# Side-chain substitutions in a minibinder against PemK

The target was the growth inhibitor PemK from Pseudonocardiales.

Target sequence: MRRGELWRSPSSIRDRVVLLVTSQTLIDQGVTMLYAVEATADDPGPSLLTIPVLVAGQQHWLNIQRGLTRVYRGNLTESYGMAGPAVLEQLDALLRVALDL

Starting minibinder sequence: HYKYVVKIIKRGGKEIAILGIVASPRRVTILIKAGINFLLLQIRGNETRIWSYADSEEIKKLFEEILEEALKEAKELAKELAEEEQ

Co-folded model of the target and the binder:
């Protein structure tokens, strides 16, 4: 389990895909609550806080503003692997904007 | 407080990028996006920081053109902010 990895995270409402953003140090320490950004298959159109990403070869979009969430480690069911380096670079930039870093 | 602008940039009626500008007393932030391609510029005092990804020279040139106009607009927003505080 790594920061920047895409996971299936089903909820009572919908089947979700999330990208882990919690630091690798905390992930390695076994924290049960992780911060993540939801990826959805619905094209949001032009948007400042969304990032295109492939999930198992299918087009999704990360949404920093509406998709930033907490997930339980135990609810993650399937890994789709690492997001690409361009996705992670833009993610880090957008988190700087969102958190005033 | 702060001021901000978000614009869709068009060329020939086609949406080619989205521009965001945030101006505050301590920081000016400019973000330009075209899908996976982006440019983030932050000015804080005398320090300027840039992060970017562009997968073509055409995108790099586009971002440079948009940034030039965005810097002018950021100056106008900062002026408006100063006037409102007084």
């Amino acid at each position: 389990m790594r920061r920047g990895e895409l996971w299936r995270s089903p909820s009572s409402i919908r089947d979700r895909v999330v990208l882990l953003v919690t630091s690798q140090t905390l992930i390695d320490q076994g924290v049960t609550m992780l911060y993540a950004v939801e990826a959805t298959a619905d094209d949001p159109g032009p948007s400042l806080l969304t990032i295109p990403v492939l999930v198992a070869g299918q087009q999704h979009w990360l949404n920093i503003q509406r998709g930033l969430t907490r997930v339980y480690r135990g609810n993650l069911t399937e890994s789709y692997g690492m997001a690409g380096p361009a996705v992670l670079e833009q993610l880090d930039a957008l988190l700087r904007v969102a958190l005033d870093l | 407080h702060y001021k901000y602008v978000v614009k869709i940039i068009k060329r020939g009626g086609k949406e080619i990028a989205i521009l965001g500008i945030v101006a505050s007393p301590r920081r000016v932030t400019i973000l330009i996006k075209a899908g996976i391609n982006f440019l983030l510029l932050q000015i804080r005092g005398n320090e300027t920081r840039i992060w970017s990804y562009a997968d073509s020279e055409e995108i790099k040139k586009l971002f440079e053109e948009i940034l030039e106009e965005a810097l002018k607009e950021a100056k106008e927003l900062a002026k408006e902010l100063a006037e409102e505080e007084q």

All structures and binding effects described here were predicted by a model, and none was measured experimentally.

## The binder's sheet face and first helix

Trial 1 introduced T29H/K33A into the binder's third strand, and the variant was far less likely to bind, by the model. K33 had rested against target L48 and hydrogen-bonded to target Q90 and the T50 backbone, whereas T29 had only grazed target V97. The variant could not be placed reliably on the target. Loss of the lysine's bonds was a plausible cause, although the histidine may have contributed. The starting design remained the incumbent, meaning the best design so far and the basis of the next trial.

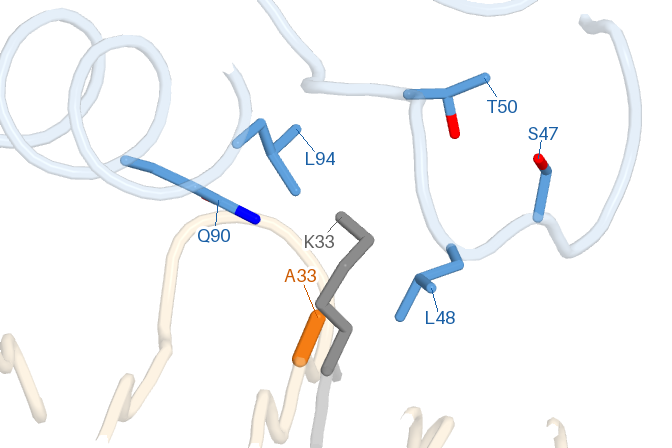
K33A with target S47, L48, T50, Q90 and L94, with the old side chain in gray, the new one in orange and target residues in blue. In every panel, a dashed line is a polar contact in that particular model; the text follows the consensus of the predictions, so the two can differ.

In trial 2, F63Y in the first helix left predicted affinity essentially unchanged and was not retained. Neither aromatic residue made steady contact with the target. Elsewhere, binder R27 lost its packing and backbone hydrogen bond with target D100 but kept the salt bridge, suggesting that the lost contacts mattered little.

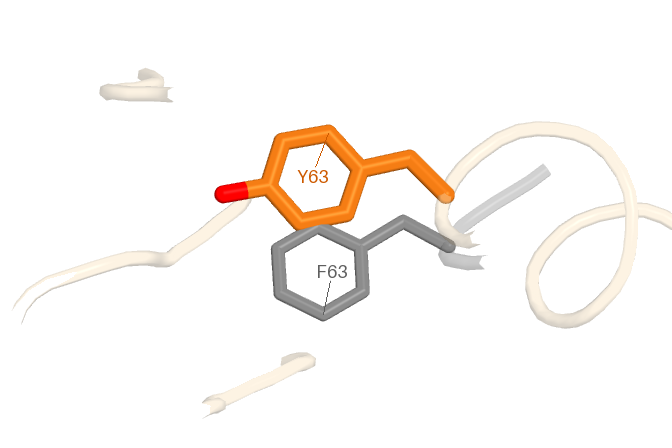
F63Y, with no target residue near enough to be drawn.

Trial 3 combined K33M/Y53T, and the modelled interface deteriorated sharply. No dependable binding arrangement emerged. Methionine has roughly the reach of lysine but lacks the amino group that had bonded to target T50 and Q90, while threonine removed the fifth-strand ring that had lain against target A86. Either change could have been responsible.

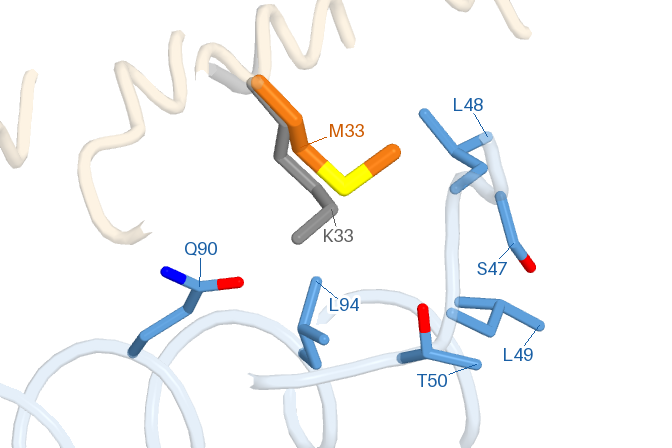
K33M laid onto the earlier design's pose, with target S47, L48, L49, T50, Q90 and L94.

F38I, in trial 4, was predicted to impair binding severely. From the fourth strand, the phenylalanine had covered E89, Q90 and A93 on a target helix; with isoleucine, the model could not settle on a bound position. Since both residues are hydrophobic, the ring's breadth and flat shape were probably what suited this surface.

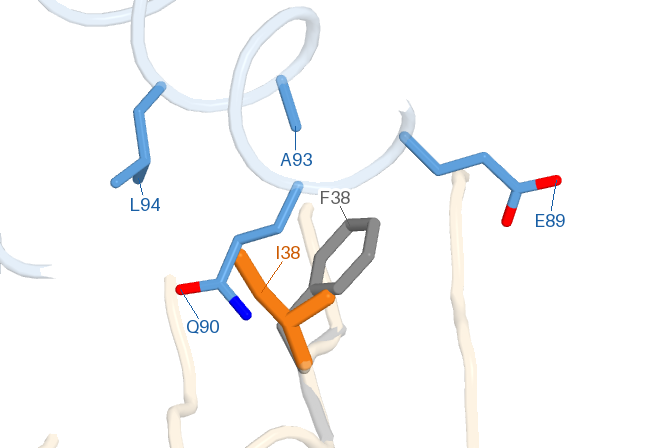
F38I laid onto the earlier design's pose, with target E89, Q90, A93 and L94.

Trial 5 placed L40M/Q42R on the same strand, and predicted affinity was much lower. L40 had packed against target A93 and V97, and Q42 had only brushed target L101. The variant's placement was too uncertain to assign contacts. A more flexible methionine might have fitted the helix less well, or the arginine might have been difficult to accommodate, but the trial did not separate these possibilities.

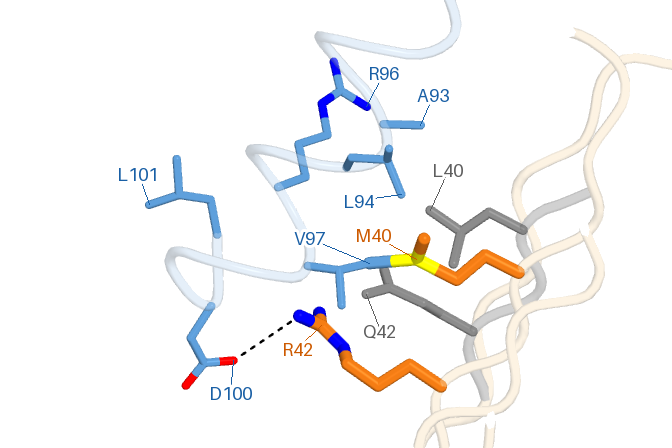
L40M/Q42R with target A93, L94, R96, V97, D100 and L101.

## Around target L48

With V6Q in trial 6, the modelled interface improved, and the variant became the incumbent. The first-strand valine had scarcely reached L48 in the target loop, whereas glutamine packed against it. The gain seemed to come from length, as glutamine's methylene groups can meet a leucine despite the polar tip of the side chain.

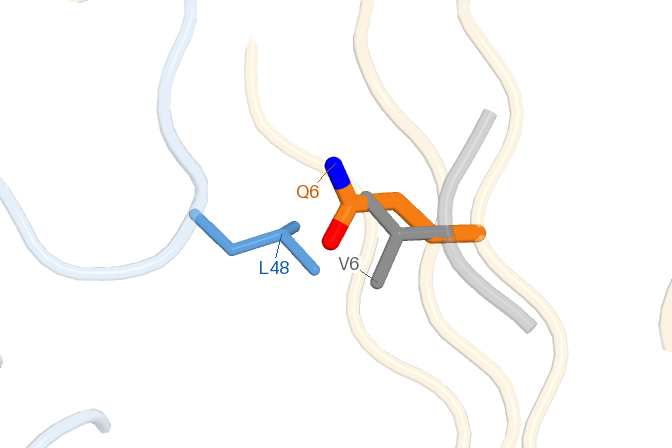
V6Q with target L48.

Trial 7 applied K33A alone and made the design far less likely to bind, by the model. Alanine kept only marginal contact with target L48 and Q90, and the hydrogen bonds to Q90 and the T50 backbone disappeared. The backbones of binder G35 and I36 also lost their bonds to target Q90, as did binder R27 to the target L101 backbone. The lysine therefore appeared to support a wider polar network, and its removal could have sufficed to explain trial 1.

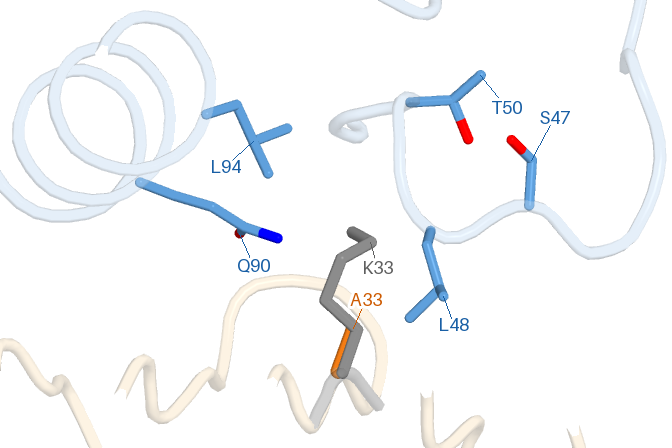
K33A with target S47, L48, T50, Q90 and L94.

Trial 8 tested L31V in the third strand, and predicted affinity was lower. Leucine had spanned target L48 in the loop and L94 in the helix, but valine reached only L48. Binder L40 also lost its packing against target R96. The shorter side chain probably filled the hydrophobic space between loop and helix less completely.

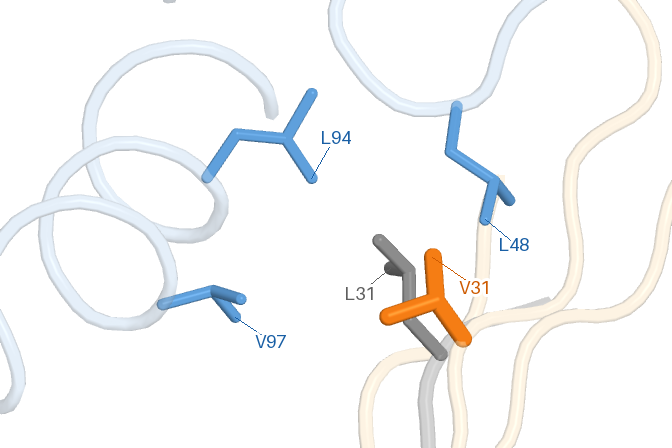
L31V with target L48, L94 and V97.

## The target helix and adjoining loops

W51Y/Y53R, on the fifth strand in trial 9, was predicted to improve binding and joined V6Q in the incumbent. Y51 preserved the tryptophan's packing against target R96 and added a hydrogen bond to it. R53 likewise preserved contact with target A86 and added a salt bridge to target E89. Binder K33 gained hydrogen bonds to the target backbone at S47 and L48, and binder Q42 replaced R27 in bonding to the target L101 backbone. Each substitution supplied a polar partner without sacrificing packing, so neither could be credited alone.

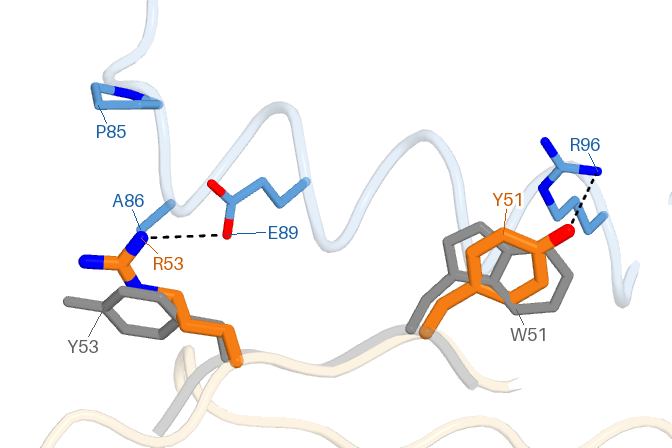
W51Y/Y53R with target P85, A86, E89 and R96.

Trial 10, I36L/R53Q, produced a design about as likely to bind as the incumbent, by the model, and was not carried forward. In a binder loop, L36 kept the isoleucine's contacts with target A86, V87 and Q90 and also reached target P52. Q53 still lay against target A86, but exchanged the E89 salt bridge for a hydrogen bond to the A86 backbone. A gain at one position may have offset a loss at the other.

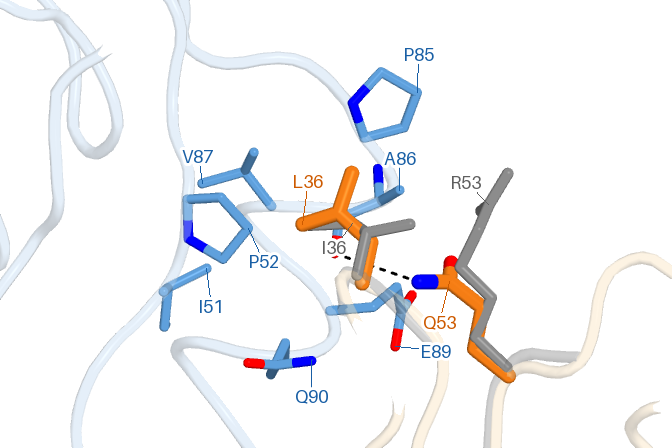
I36L/R53Q with target I51, P52, P85, A86, V87, E89 and Q90.

In trial 11, R27L caused the modelled interface to deteriorate greatly. The third-strand arginine had formed a salt bridge with D100 near the target's C-terminus, while leucine found no lasting partner. Binder G35 and Q42 lost their hydrogen bonds to target Q90 and L101, respectively, and binder L40 traded contact with target R96 for L94. New contacts from binder R49 to target L101 and binder Y51 to target A93 did not compensate. A long, positive side chain thus seemed important opposite D100.

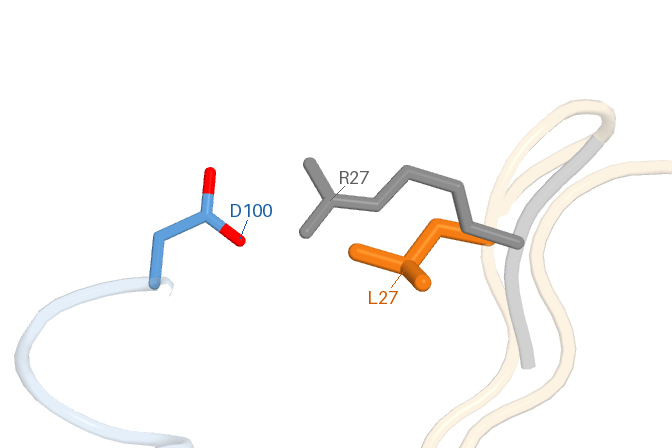
R27L with target D100.

Trial 12 repeated L31V on the updated incumbent, and it was again predicted to impair binding. Valine now touched target V97 as well as L48 but still missed L94. Binder Q6 lost its packing against target L48, and binder K33 its hydrogen bonds to target Q90 and the L48 backbone, although binder R27 engaged target D100 more closely. The loss of L94 contact in both backgrounds pointed to the value of leucine's reach.

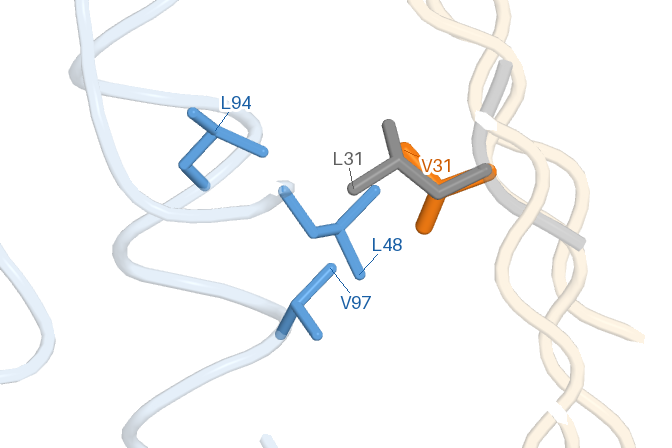
L31V with target L48, L94 and V97.

Trial 13 introduced I36L by itself; predicted affinity was higher, and the substitution entered the incumbent. Leucine retained the packing against target A86 and V87 and the backbone hydrogen bond to target Q90. It also restored contact with target P52, which isoleucine had made in the starting design but had since lost. Branching farther from the backbone apparently suited this site. The result also implied that R53Q had cancelled the benefit in trial 10.

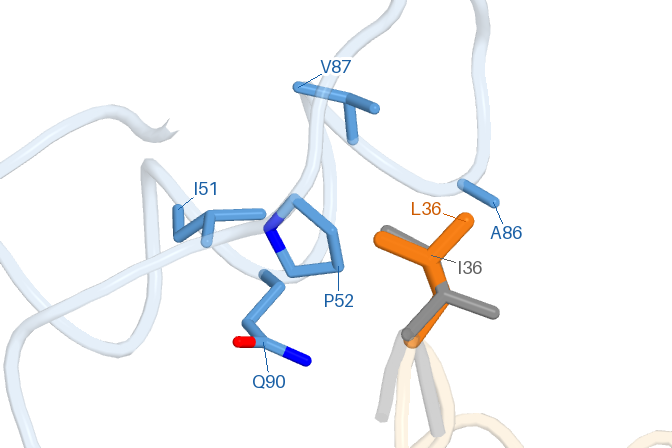
I36L with target I51, P52, A86, V87 and Q90.

T29L/R53L, in trial 14, left the design far less likely to bind, by the model. L29 packed against target V97, which threonine had hardly touched. L53 kept contact with target A86 but could not form the salt bridge to E89, and binder Y51 lost its hydrogen bond to target R96. These polar losses offered an explanation consistent with trial 10, although a penalty from the larger residue at position 29 could not be excluded.

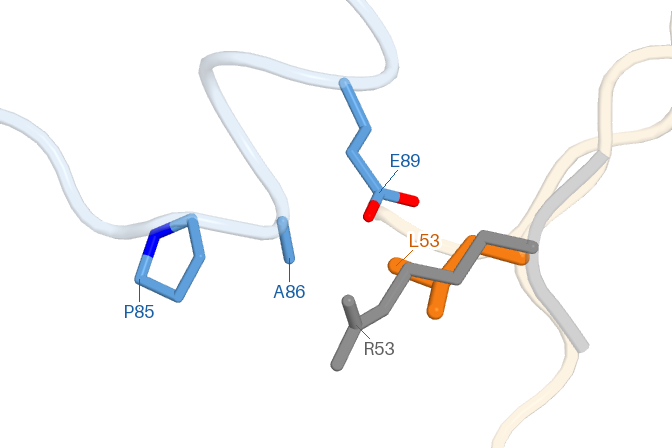
R53L with target P85, A86 and E89.

Trial 15 paired E15M/R27L, and predicted affinity was much lower. E15, on the second strand, had made only glancing contact with target P46, whereas R27 had supplied the salt bridge to target D100. The model gave no trustworthy arrangement for the variant. Given trial 11, the arginine's removal was probably sufficient, leaving the effect of E15M unknown.

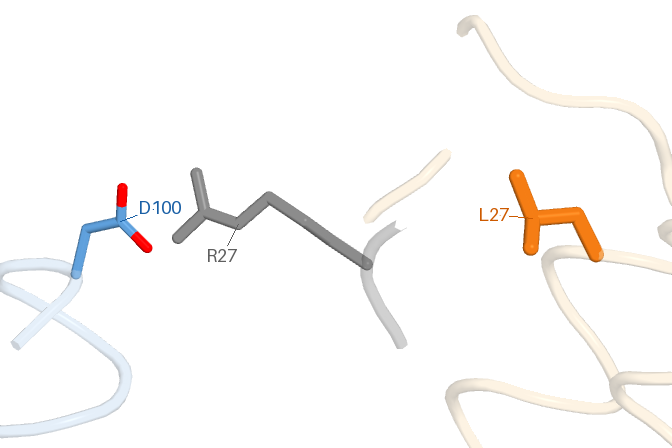
R27L laid onto the earlier design's pose, with target D100.

With L31N/F38K in trial 16, the modelled interface deteriorated severely. L31 had contacted target L48 and L94, and F38 had covered target E89, Q90 and A93; their replacements could not be located with confidence on the target. Burying an amide or a charge is costly without suitable partners, and both positions had already proved sensitive even to hydrophobic replacements. Both substitutions may therefore have contributed.

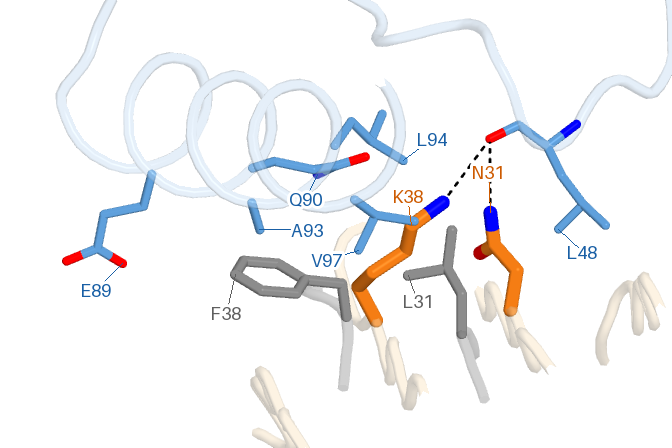
L31N/F38K with target L48, E89, Q90, A93, L94 and V97.

## Target R96 and the C-terminus

In trial 17, Y51E was predicted to impair binding. Glutamate formed a salt bridge with target R96 in place of the tyrosine's packing and hydrogen bond. Binder R49 came to rest against R96, and binder Q42 lost its bond to the target L101 backbone. Tryptophan and tyrosine had each offered R96 an aromatic surface, which complementary charge alone apparently could not replace.

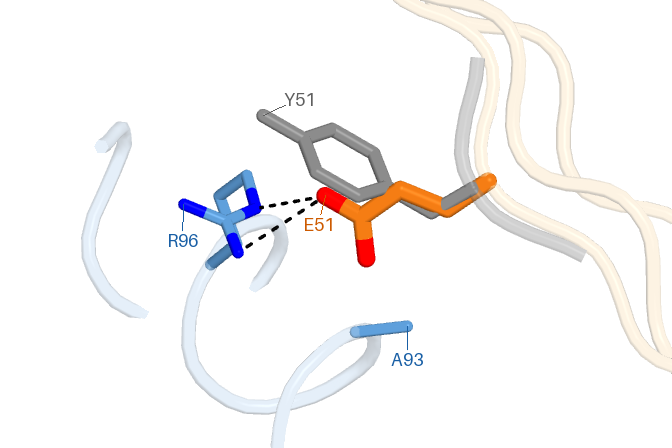
Y51E with target A93 and R96.

Trial 18 tested Q42V, which made binding less likely, by the model. Glutamine had hydrogen-bonded to the target L101 backbone, but the short, nonpolar valine had no persistent target contact. Nearby, binder R44 lost its salt bridge to target D100 and its own bond to the L101 backbone, and added packing by binder R27 against D100 did not make up for this. The glutamine may have helped hold the target's terminus within reach of R44.

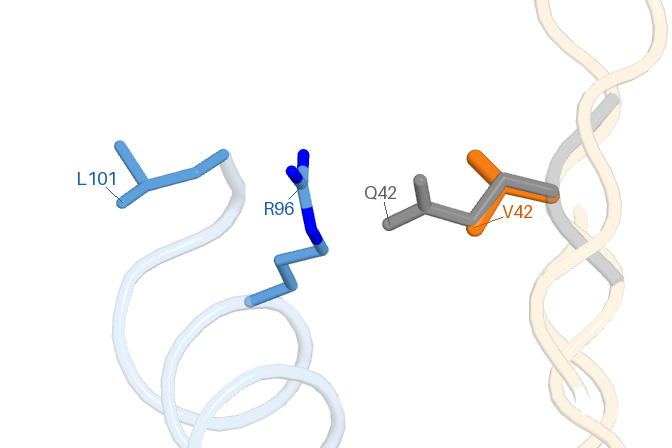
Q42V with target R96 and L101.

## The binder loop beside target P52

Trial 19 introduced L36F, and predicted affinity was lower. Phenylalanine kept the leucine's packing against target P52, A86 and V87 and the backbone hydrogen bond to Q90, and it additionally reached target I51. The contacts did not explain the decline, though the rigid ring may have fitted less comfortably.

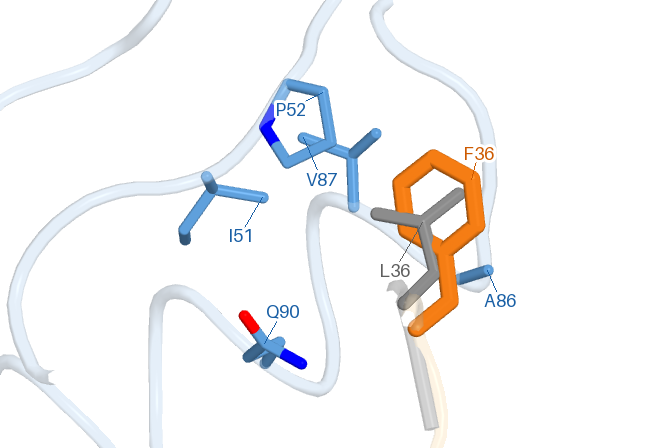
L36F with target I51, P52, A86, V87 and Q90.

## The interface as a whole

The best design carried V6Q/I36L/W51Y/Y53R. By the model, it was far more likely to bind than the starting design, and its interface was predicted with confidence.

Final sequence: HYKYVQKIIKRGGKEIAILGIVASPRRVTILIKAGLNFLLLQIRGNETRIYSRADSEEIKKLFEEILEEALKEAKELAKELAEEEQ

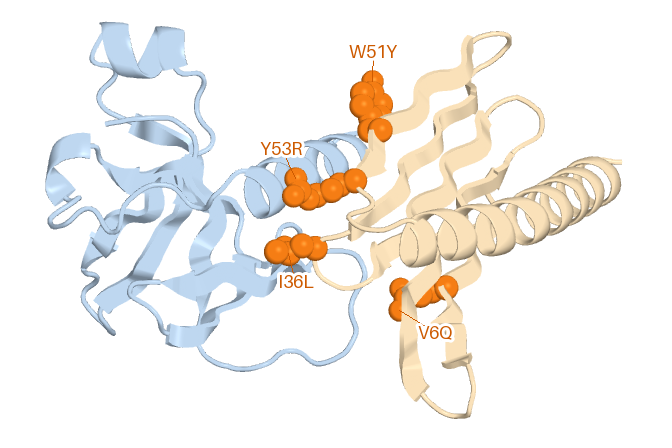
The final complex, with the target in pale blue, the binder in pale orange and side chains that differ from the start as orange spheres.

The predictions favored a closely fitted hydrophobic center on the binder: leucine at 31 between target L48 and L94, phenylalanine at 38 across the target helix, and leucine at 36 beside target P52. Binder L40 extended this surface toward target V97, although it was never varied alone.

Around that center, they favored long side chains with specific partners. Lysine at 33 linked the target loop backbone to Q90, arginine at 27 paired with target D100, glutamine at 42 bonded to target L101, and glutamine at 6 reached target L48. Tyrosine at 51 and arginine at 53, adopted together, combined packing with polar bonds to target R96 and E89, respectively.

The single substitutions most strongly disfavored by the predictions were K33A, R27L and F38I. Smaller predicted penalties argued against valine at binder positions 31 or 42, glutamate at 51 and phenylalanine at 36, even where the replacement offered a new contact or salt bridge.